# Side-chain replacements in a nanobody against Giardia 20S proteasome alpha subunit 6

The site on Giardia 20S proteasome alpha subunit 6 posed a mixed chemical problem. Charged side chains lay among nonpolar ones across helix, strand and loop, so a binder had to cover hydrophobic surface without leaving buried polar groups unpaired.

Target sequence: MSYDSDVATFSPTGKLNQITYAMEAPSFGSPSVGLASKDAVVLVAVRRQTTPLSSFQDKLFEVDKHIGICISGIYADAYKMLRLLRDECTEYTYVYDTPHPVGPLVAKLAEDAQARTQFWGYRPYGASLLIGGIDTRNNKQTPRLYVLSPNAVFKEYRAVSLGMGSQTINTHLKSHVDEYENASVERLIALALDSLGTGVKDCRPSEKNLSIGVLDRTTGGVLRILTKEEILPHIQRFELDNPLQDIDQDSDNLD

Starting nanobody sequence: QVQLQESGGGLVQAGGSLRLSCTTSGFIDNLYVMSWFRQAPGEEREFVGEIRLGSGSTRYADSVKGRFTISRDNAKNTFYLQMNSLKTEDTAVYYCARRDGMIVNPYDEDNYDPWGQGTQVTVSS

Predicted complex (target, then binder):
């Protein structure tokens, strides 16, 4: 036997605590939002910089030309999941000469995540993934948006947020649920930014901290990560529609 | 905590009609979807149909499309399943359930909370 015979024994209670802690880790990360219409998926992530000297940590990644993700939680775990997704997409395209369908891809990663909750010697991933992609089937391209959680549960969403303040952000997203199906990419980005603006103040969108990825079937269904120049007009619109309350003005005015 | 309660089940002859009610203990806002499921003995629960509370749009399983209609009485916090042209294979326990309107997949039971306790529908030949 490869263990001490009195190894304090793998405990079901200990495994359940690991899953509980893993489920909490993503909620401490900076927020991200995904929105889907009939034509497009938009992924928007706010990056945090904890000190002026540290770089912003990337949250938005390409998996394949037709798939992007936002990560939240423990980055080492998220990078392992990203590698698994990339490897699976590469193998699938090699074998079948078609892009990997998004749902089955997420399900395969969920199988790996589930195994990590069930076997001793492994711990659950401490990361959630927000996964956006374009399915191509019978010459029809369909936008898809999923969340995979540390407990290996995945669900498809029309719109959803992860990370800090996501409860408030999700409430805002829900109030617009009837708008997403037919929304333009520009409207999806606007809704994403407005929802992020309802979240934690430290994570308010700005041109310095924002990443935007667009998957649009009308322009080929290939992930496009917006440049800073492309982000700027969206931030300018956001600032006009969501002005900061002028706390400094009140201070300066003599009270 | 919203609670759901089905009523209106019973015995009906094939070809007949029956209307089920799902009464909620409190207001369910327009951000949600309300669905009907059914479960025949020895089978898994099967999606029957849904109504999106915001838009009022409905969707039905192919097996009941054209025969079943879902509606809402806004004044009474009540949702209905009108079942027409009933068949013996419609015999089942019928459940109502609530789903977050942002979740796309209507078929997965794990997407619903809360569930009603069910009402029996028996269609005799």
């Amino acid at each position: 036997m490869s263990y001490d015979s009195d190894v304090a024994t793998f405990s079901p209670t200990g495994k359940l605590n690991q899953i509980t802690y893993a489920m909490e880790a993503p909620s401490f990360g900076s927020p991200s939002v995904g929105l889907a219409s009939k034509d497009a998926v938009v992924l928007v992530a706010v990056r945090r910089q904890t000190t002026p000297l540290s770089s912003f940590q990337d949250k938005l990644f390409e998996v394949d030309k037709h798939i992007g993700i936002c990560i939240s939680g423990i980055y080492a775990d998220a990078y392992k999941m990203l590698r698994l997704l990339r490897d699976e997409c590469t193998e699938y395209t090699y074998v079948y000469d078609t892009p990997h369908p998004v749902g089955p891809l997420v399900a395969k990663l969920a199988e790996d995540a589930q195994a990590r909750t069930q076997f001793w010697g492994y711990r659950p991933y401490g990361a959630s993934l927000l996964i956006g992609g374009i399915d191509t089937r019978n010459n029809k391209q369909t936008p898809r948006l999923y969340v995979l959680s540390p407990n290996a549960v995945f669900k498809e969403y029309r719109a959803v947020s992860l990370g800090m303040g996501s409860q408030t952000i999700n409430t805002h997203l829900k109030s617009h649920v009837d708008e997403y199906e037919n929304a333009s990419v520009e409207r999806l980005i606007a809704l994403a930014l407005d929802s992020l603006g309802t979240g934690v103040k430290d994570c308010r969108p700005s041109e310095k901290n924002l990443s935007i990825g667009v998957l649009d079937r009308t322009t080929g269904g290939v992930l496009r990560i917006l440049t800073k120049e492309e982000i700027l007009p969206h931030i300018q619109r956001f600032e006009l529609d969501n002005p900061l309350q002028d706390i400094d003005q009140d201070s300066d005015n003599l009270d | 905590q919203v609670q759901l309660q089905e009523s209106g089940g019973g015995l009906v002859q094939a070809g007949g009609s029956l209307r089920l009610s799902c009464t909620t203990s409190g207001f369910i806002d327009n951000l949600y979807v309300m669905s009907w499921f059914r479960q025949a003995p020895g089978e898994e629960r099967e999606f029957v149909g849904e109504i999106r509370l915001g838009s009022g749009s409905t969707r039905y399983a192919d097996s009941v499309k054209g025969r079943f209609t879902i509606s809402r009485d806004n004044a009474k916090n009540t949702f209905y399943l009108q079942m027409n042209s009933l068949k013996t294979e419609d015999t089942a326990v019928y459940y109502c359930a609530r789903r977050d309107g942002m979740i796309v997949n209507p078929y997965d039971e794990d997407n619903y909370d809360p569930w009603g306790q069910g009402t029996q529908v028996t269609v005799s030949s």

All structures and binding outcomes were computational estimates, and none was measured. Numbering is sequential along each chain and follows no antibody scheme.

In the starting nanobody's third binding loop, CDR3, Met102 and Val104 paired their backbones with target Arg158 and Glu156, Ile103 rested on target Tyr157, and Asp100 formed a salt bridge with target Lys174. Each candidate carried one nanobody replacement and was compared with the baseline, the best design up to that point.

## N111Q

With N111Q applied, predicted binding was greatly reduced. Asn111 in CDR3 had only grazed target Lys155, yet lengthening its amide side chain by one carbon left the nanobody without a reliable placement. So faint a contact did not explain the loss.

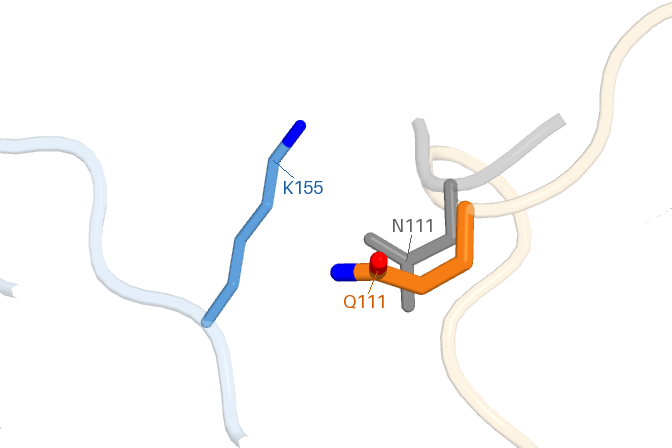
N111Q beside target Lys155, with the old side chain in gray, the new one in orange and target residues in blue. The close-ups each come from a single predicted structure, whose polar contacts are dashed; the description keeps to bonds found in a majority of the models.

## N111H

The model suggested that N111H lowered affinity. An imidazole ring replaced the amide near target Lys155, and the bound arrangement was again uncertain. Asparagine may have helped to shape CDR3 in a way that neither larger residue could.

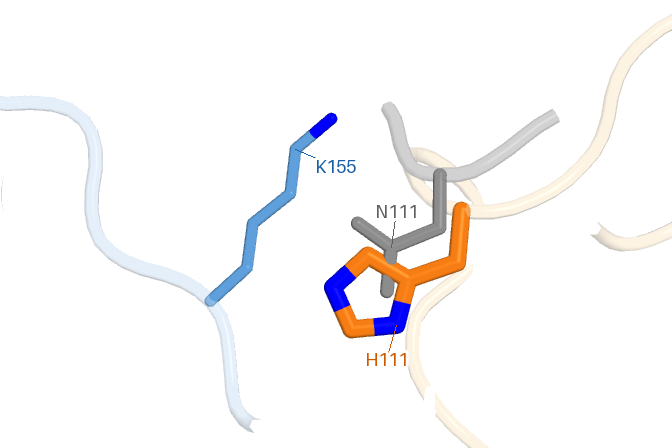
N111H beside target Lys155.

## S55G

Candidate S55G had a predicted affinity similar to the baseline's. Serine and glycine at this CDR2 position both just brushed target Asp178, suggesting that the hydroxyl contributed little. Ser55 was retained.

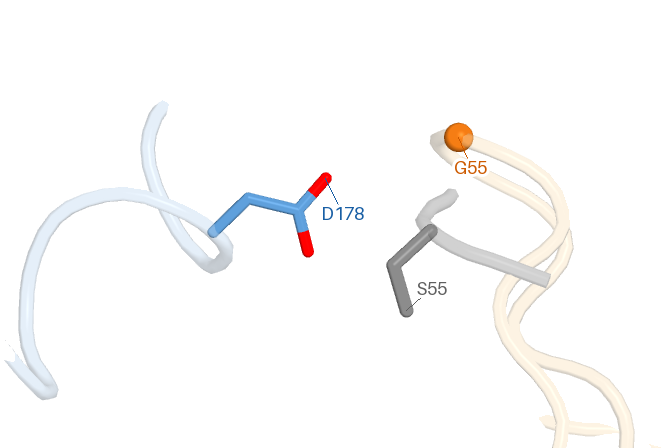
S55G near target Asp178.

## V33Y

With V33Y in place, computed binding was enhanced, and this candidate became the baseline. Neither residue at this CDR1 position touched the target steadily. However, nanobody Tyr32 gained a hydrogen bond to target Lys174, and nanobody Arg52 gained a salt bridge with target Asp178. The aromatic ring may have acted indirectly, by positioning its neighbours.

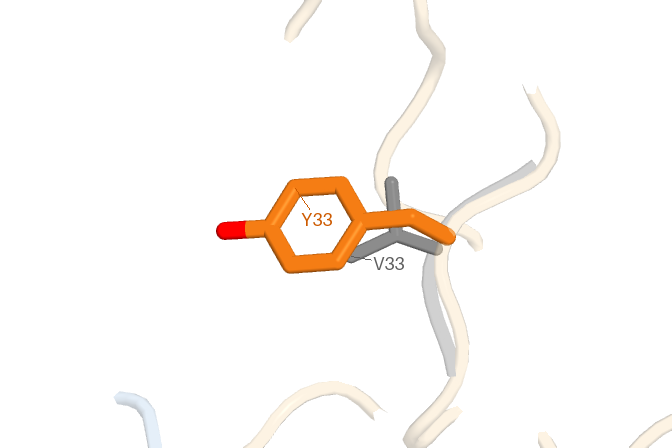
V33Y, with no target residue close enough to be drawn.

## G101W

Modelling indicated that G101W left affinity far lower than before. Gly101 in CDR3 had lightly touched target Lys174 and Val177, whereas the tryptophan candidate could not be placed with confidence. The loop apparently did not accommodate the indole in this sequence context, and the baseline was unchanged.

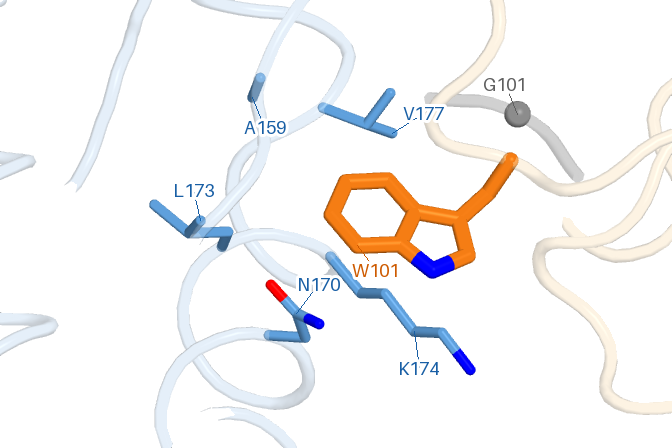
G101W among target Ala159, Asn170, Leu173, Lys174 and Val177.

## M102W

For M102W, predicted affinity fell far below the baseline. Besides its backbone bond to target Arg158, Met102 had nestled against target Ala159, Leu173, Lys174, Val177 and Tyr180. Tryptophan gave no dependable complex, possibly because a rigid double ring could not follow the contours available to a flexible thioether.

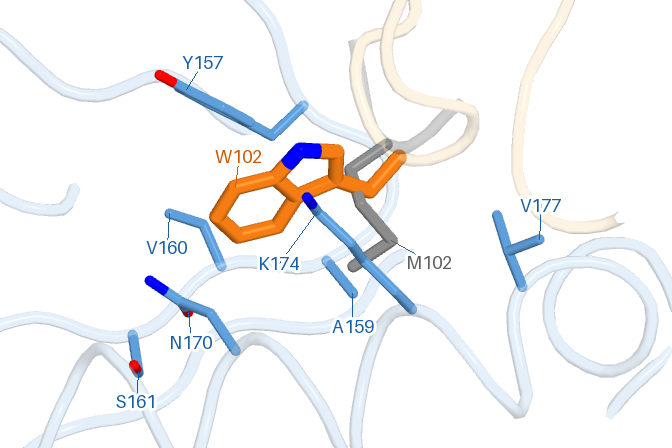
M102W with target Tyr157, Ala159, Val160, Ser161, Asn170, Lys174 and Val177.

## R52Y

With R52Y applied, predicted binding was roughly maintained. Tyrosine exchanged the CDR2 salt bridge with target Asp178 for a hydrogen bond and packing against the same residue, while nanobody Met102 lost contact with target Tyr180. A neutral donor thus seemed an adequate partner for the carboxylate, but Arg52 stayed in the baseline.

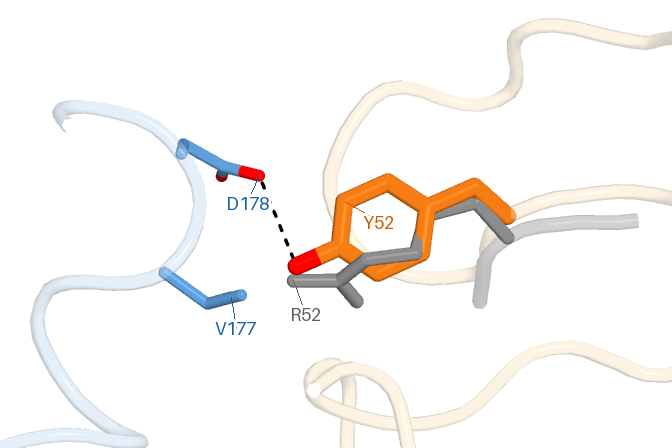
R52Y beside target Val177 and Asp178.

## D100Q

The model suggested that D100Q weakened affinity sharply. The replacement removed the negative charge that had paired with target Lys174, and no convincing binding mode remained. The salt bridge was probably important, although glutamine's extra length could also have contributed.

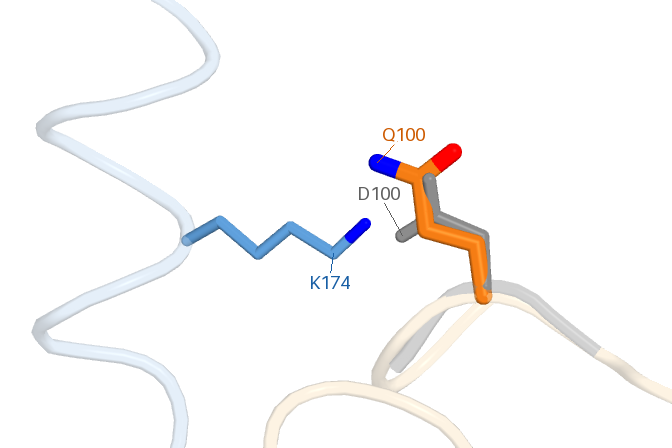
D100Q laid onto the earlier design's pose, beside target Lys174.

## M102Y

Candidate M102Y ranked far below the baseline in predicted affinity. Methionine's packing between the target's strand and helix gave way to an uncertain placement. Together with M102W, this suggested that aromatic side chains fitted the space poorly.

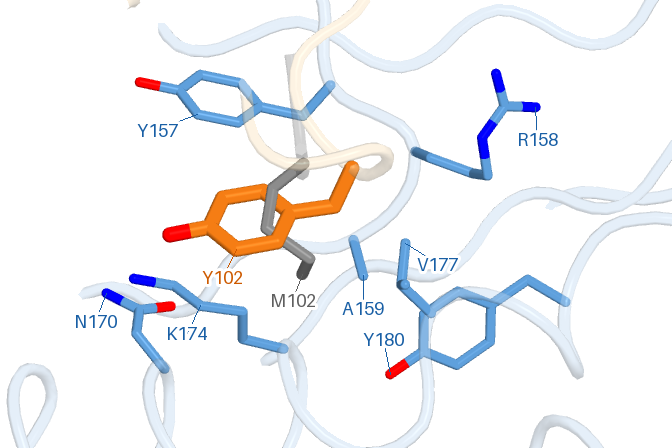
M102Y with target Tyr157, Arg158, Ala159, Asn170, Lys174, Val177 and Tyr180.

## N105P

With N105P introduced, computed binding dropped steeply. Asn105 had made no persistent target contact, yet the proline candidate lacked a reliable pose. Proline restricts the backbone and has no amide hydrogen, so it may have distorted CDR3 beside the pairing of nanobody Val104 with target Glu156.

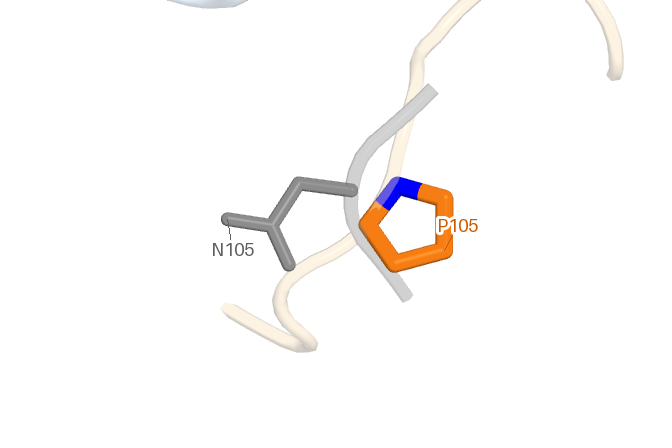
N105P, with no target residue near enough to be shown.

## L31Q

Modelling indicated that L31Q raised affinity, and the replacement was carried forward. Leu31 in CDR1 had lain against target Lys174 and Ser175. Glutamine contacted target Lys174 and Val177 and added a hydrogen bond to the Lys174 backbone. Its amide likely helped by supplying a polar interaction that leucine could not make.

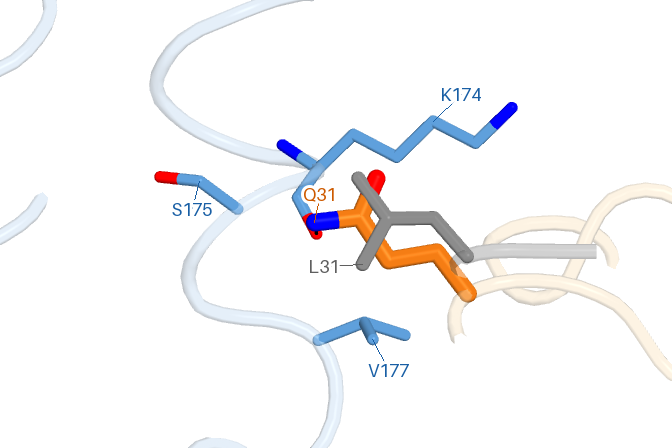
L31Q near target Lys174, Ser175 and Val177.

## G101W on the V33Y/L31Q baseline

On this baseline, G101W gave higher predicted affinity and was adopted. Trp101 kept the backbone hydrogen bond to target Arg158 that glycine had by then formed, and it added packing against target Arg158, Ala159, Val177 and Tyr180. Nanobody Met102 traded target Val177 and Tyr180 for Val160 and Asn170, while nanobody Ile103 gained a backbone hydrogen bond to target Arg158.

The two large side chains appeared to share the nonpolar surface, covering more than methionine had alone. Only Gln31 distinguished this candidate from the earlier G101W, so it may have favored a loop arrangement that made room for the indole.

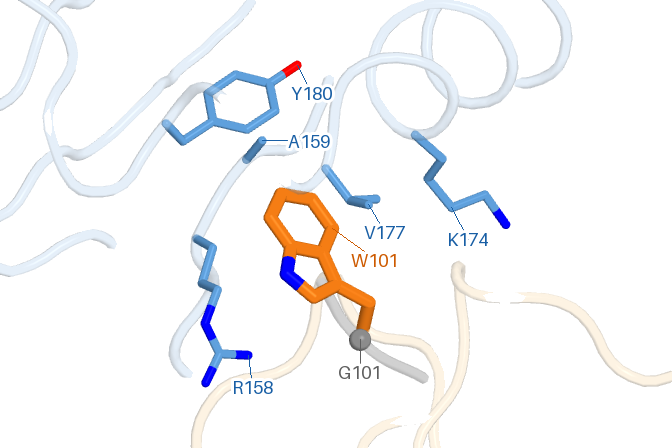
G101W among target Arg158, Ala159, Lys174, Val177 and Tyr180.

## W101M

With W101M applied, binding was expected to be much weaker. Methionine preserved the backbone bond to target Arg158 but packed only against target Val177. Nanobody Gln31 also lost its bond to target Lys174, and nanobody Tyr33 and Met102 lost their packing against target Arg158 and Val160, respectively. The broad indole probably both covered the surface and steadied neighbouring contacts.

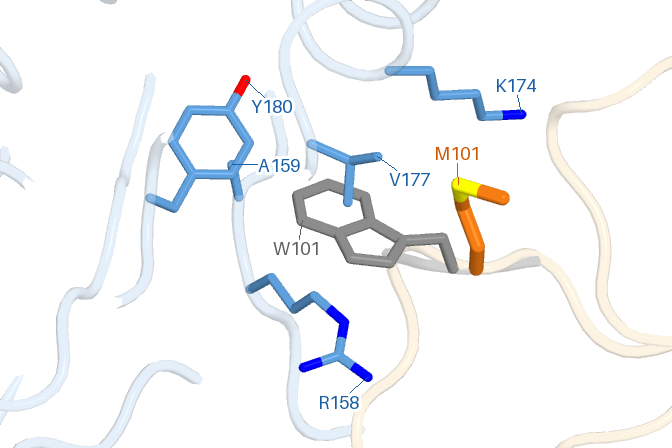
W101M among target Arg158, Ala159, Lys174, Val177 and Tyr180.

## V104Y

The model suggested that V104Y left affinity far lower. Val104 had paired with the backbone of target Glu156 and rested against target Glu156, Tyr157 and Arg158, whereas tyrosine yielded no trustworthy pose. Compact, beta-branched valine favors an extended backbone, which plausibly suited this strand-like pairing.

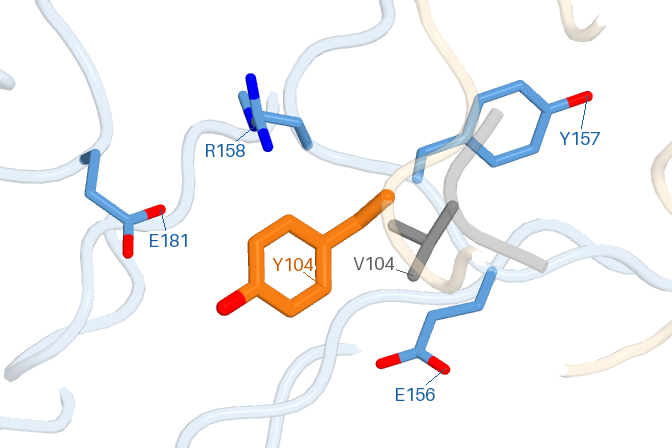
V104Y with target Glu156, Tyr157, Arg158 and Glu181.

## M102L

Candidate M102L had lower predicted affinity than the baseline. Leucine kept the backbone bond to target Arg158 and most of the packing, but it no longer reached target Val160. Nanobody Gln31 lost its bond to target Lys174, and nanobody Tyr33 and Trp101 stopped packing against target Arg158. As with the aromatic replacements, methionine's long, unbranched shape seemed to matter beyond hydrophobicity alone.

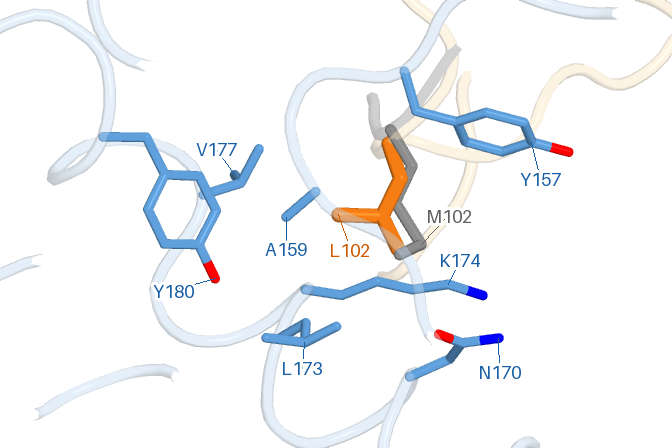
M102L with target Tyr157, Ala159, Asn170, Leu173, Lys174, Val177 and Tyr180.

## N111Q on the V33Y/L31Q/G101W baseline

With N111Q applied to this baseline, predicted binding was again greatly reduced. Asn111 had still only skimmed target Lys155, and glutamine again left the complex poorly defined. The repeated loss was consistent with a structural role within the nanobody.

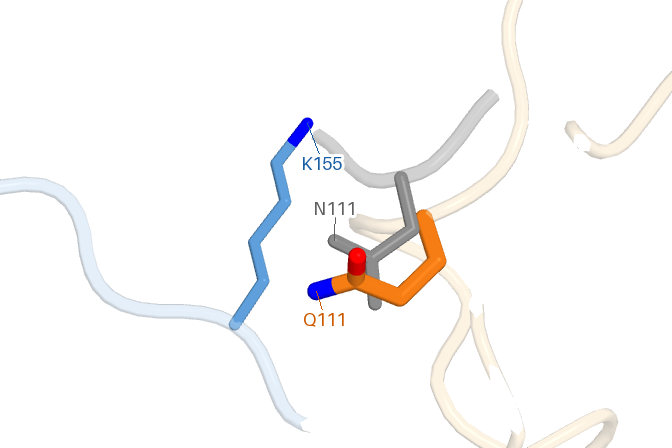
N111Q near target Lys155.

## L53A

Modelling indicated that L53A increased affinity, and the replacement was kept. Neither leucine nor alanine at this CDR2 position contacted the target consistently, but nanobody Asn30 gained packing against target Val177. Removing bulk may have let CDR1 settle against the target helix.

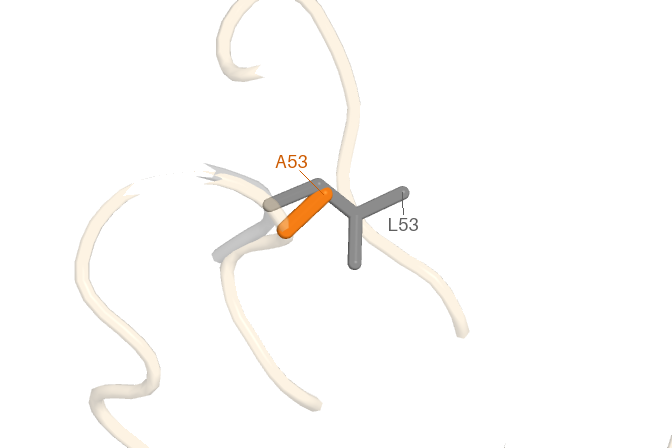
L53A, with no target residue within drawing distance.

## The L31Q/V33Y/L53A/G101W design

The best design overall combined L31Q/V33Y/L53A/G101W. It was predicted to bind far better than the starting nanobody, with a confidently modelled interface.

Final sequence: QVQLQESGGGLVQAGGSLRLSCTTSGFIDNQYYMSWFRQAPGEEREFVGEIRAGSGSTRYADSVKGRFTISRDNAKNTFYLQMNSLKTEDTAVYYCARRDWMIVNPYDEDNYDPWGQGTQVTVSS

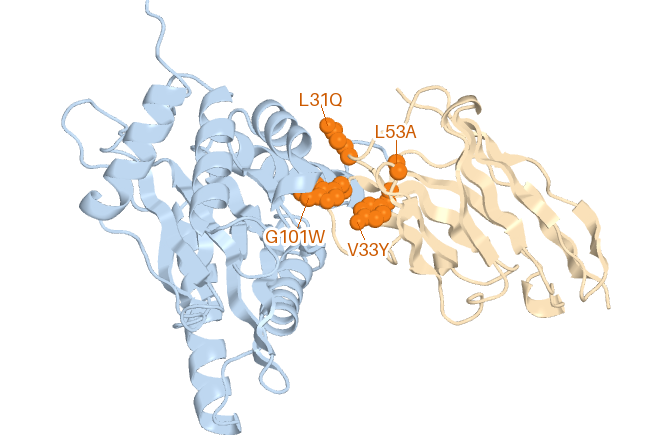
The whole final complex, with the target in pale blue, the nanobody in pale orange and side chains that differ from the start as orange spheres.

The predictions favored an interface built on CDR3, with the backbone of nanobody residues 102 to 104 hydrogen-bonded to target Glu156 and Arg158. The preferred side chains were a broad aromatic at 101 over target Val177 and Tyr180, a flexible methionine at 102 reaching target Val160 and Leu173, and a compact valine at 104. Tryptophan at 101 helped only once Gln31 was present.

Polar contacts surrounded this core. Target Lys174 was best served by an acid at nanobody position 100 and an amide at 31 that bonded to its backbone. Nanobody Tyr33 hydrogen-bonded to target Arg158, while nanobody Asn30 and Arg52 engaged target Asp178, with tyrosine a comparable option at 52 when tested.

Outside the main contacts, the predictions favored a small side chain at nanobody position 53 and asparagine at 111. They argued against glutamine at 100, methionine at 101, aromatic residues or leucine at 102, tyrosine at 104 and proline at 105.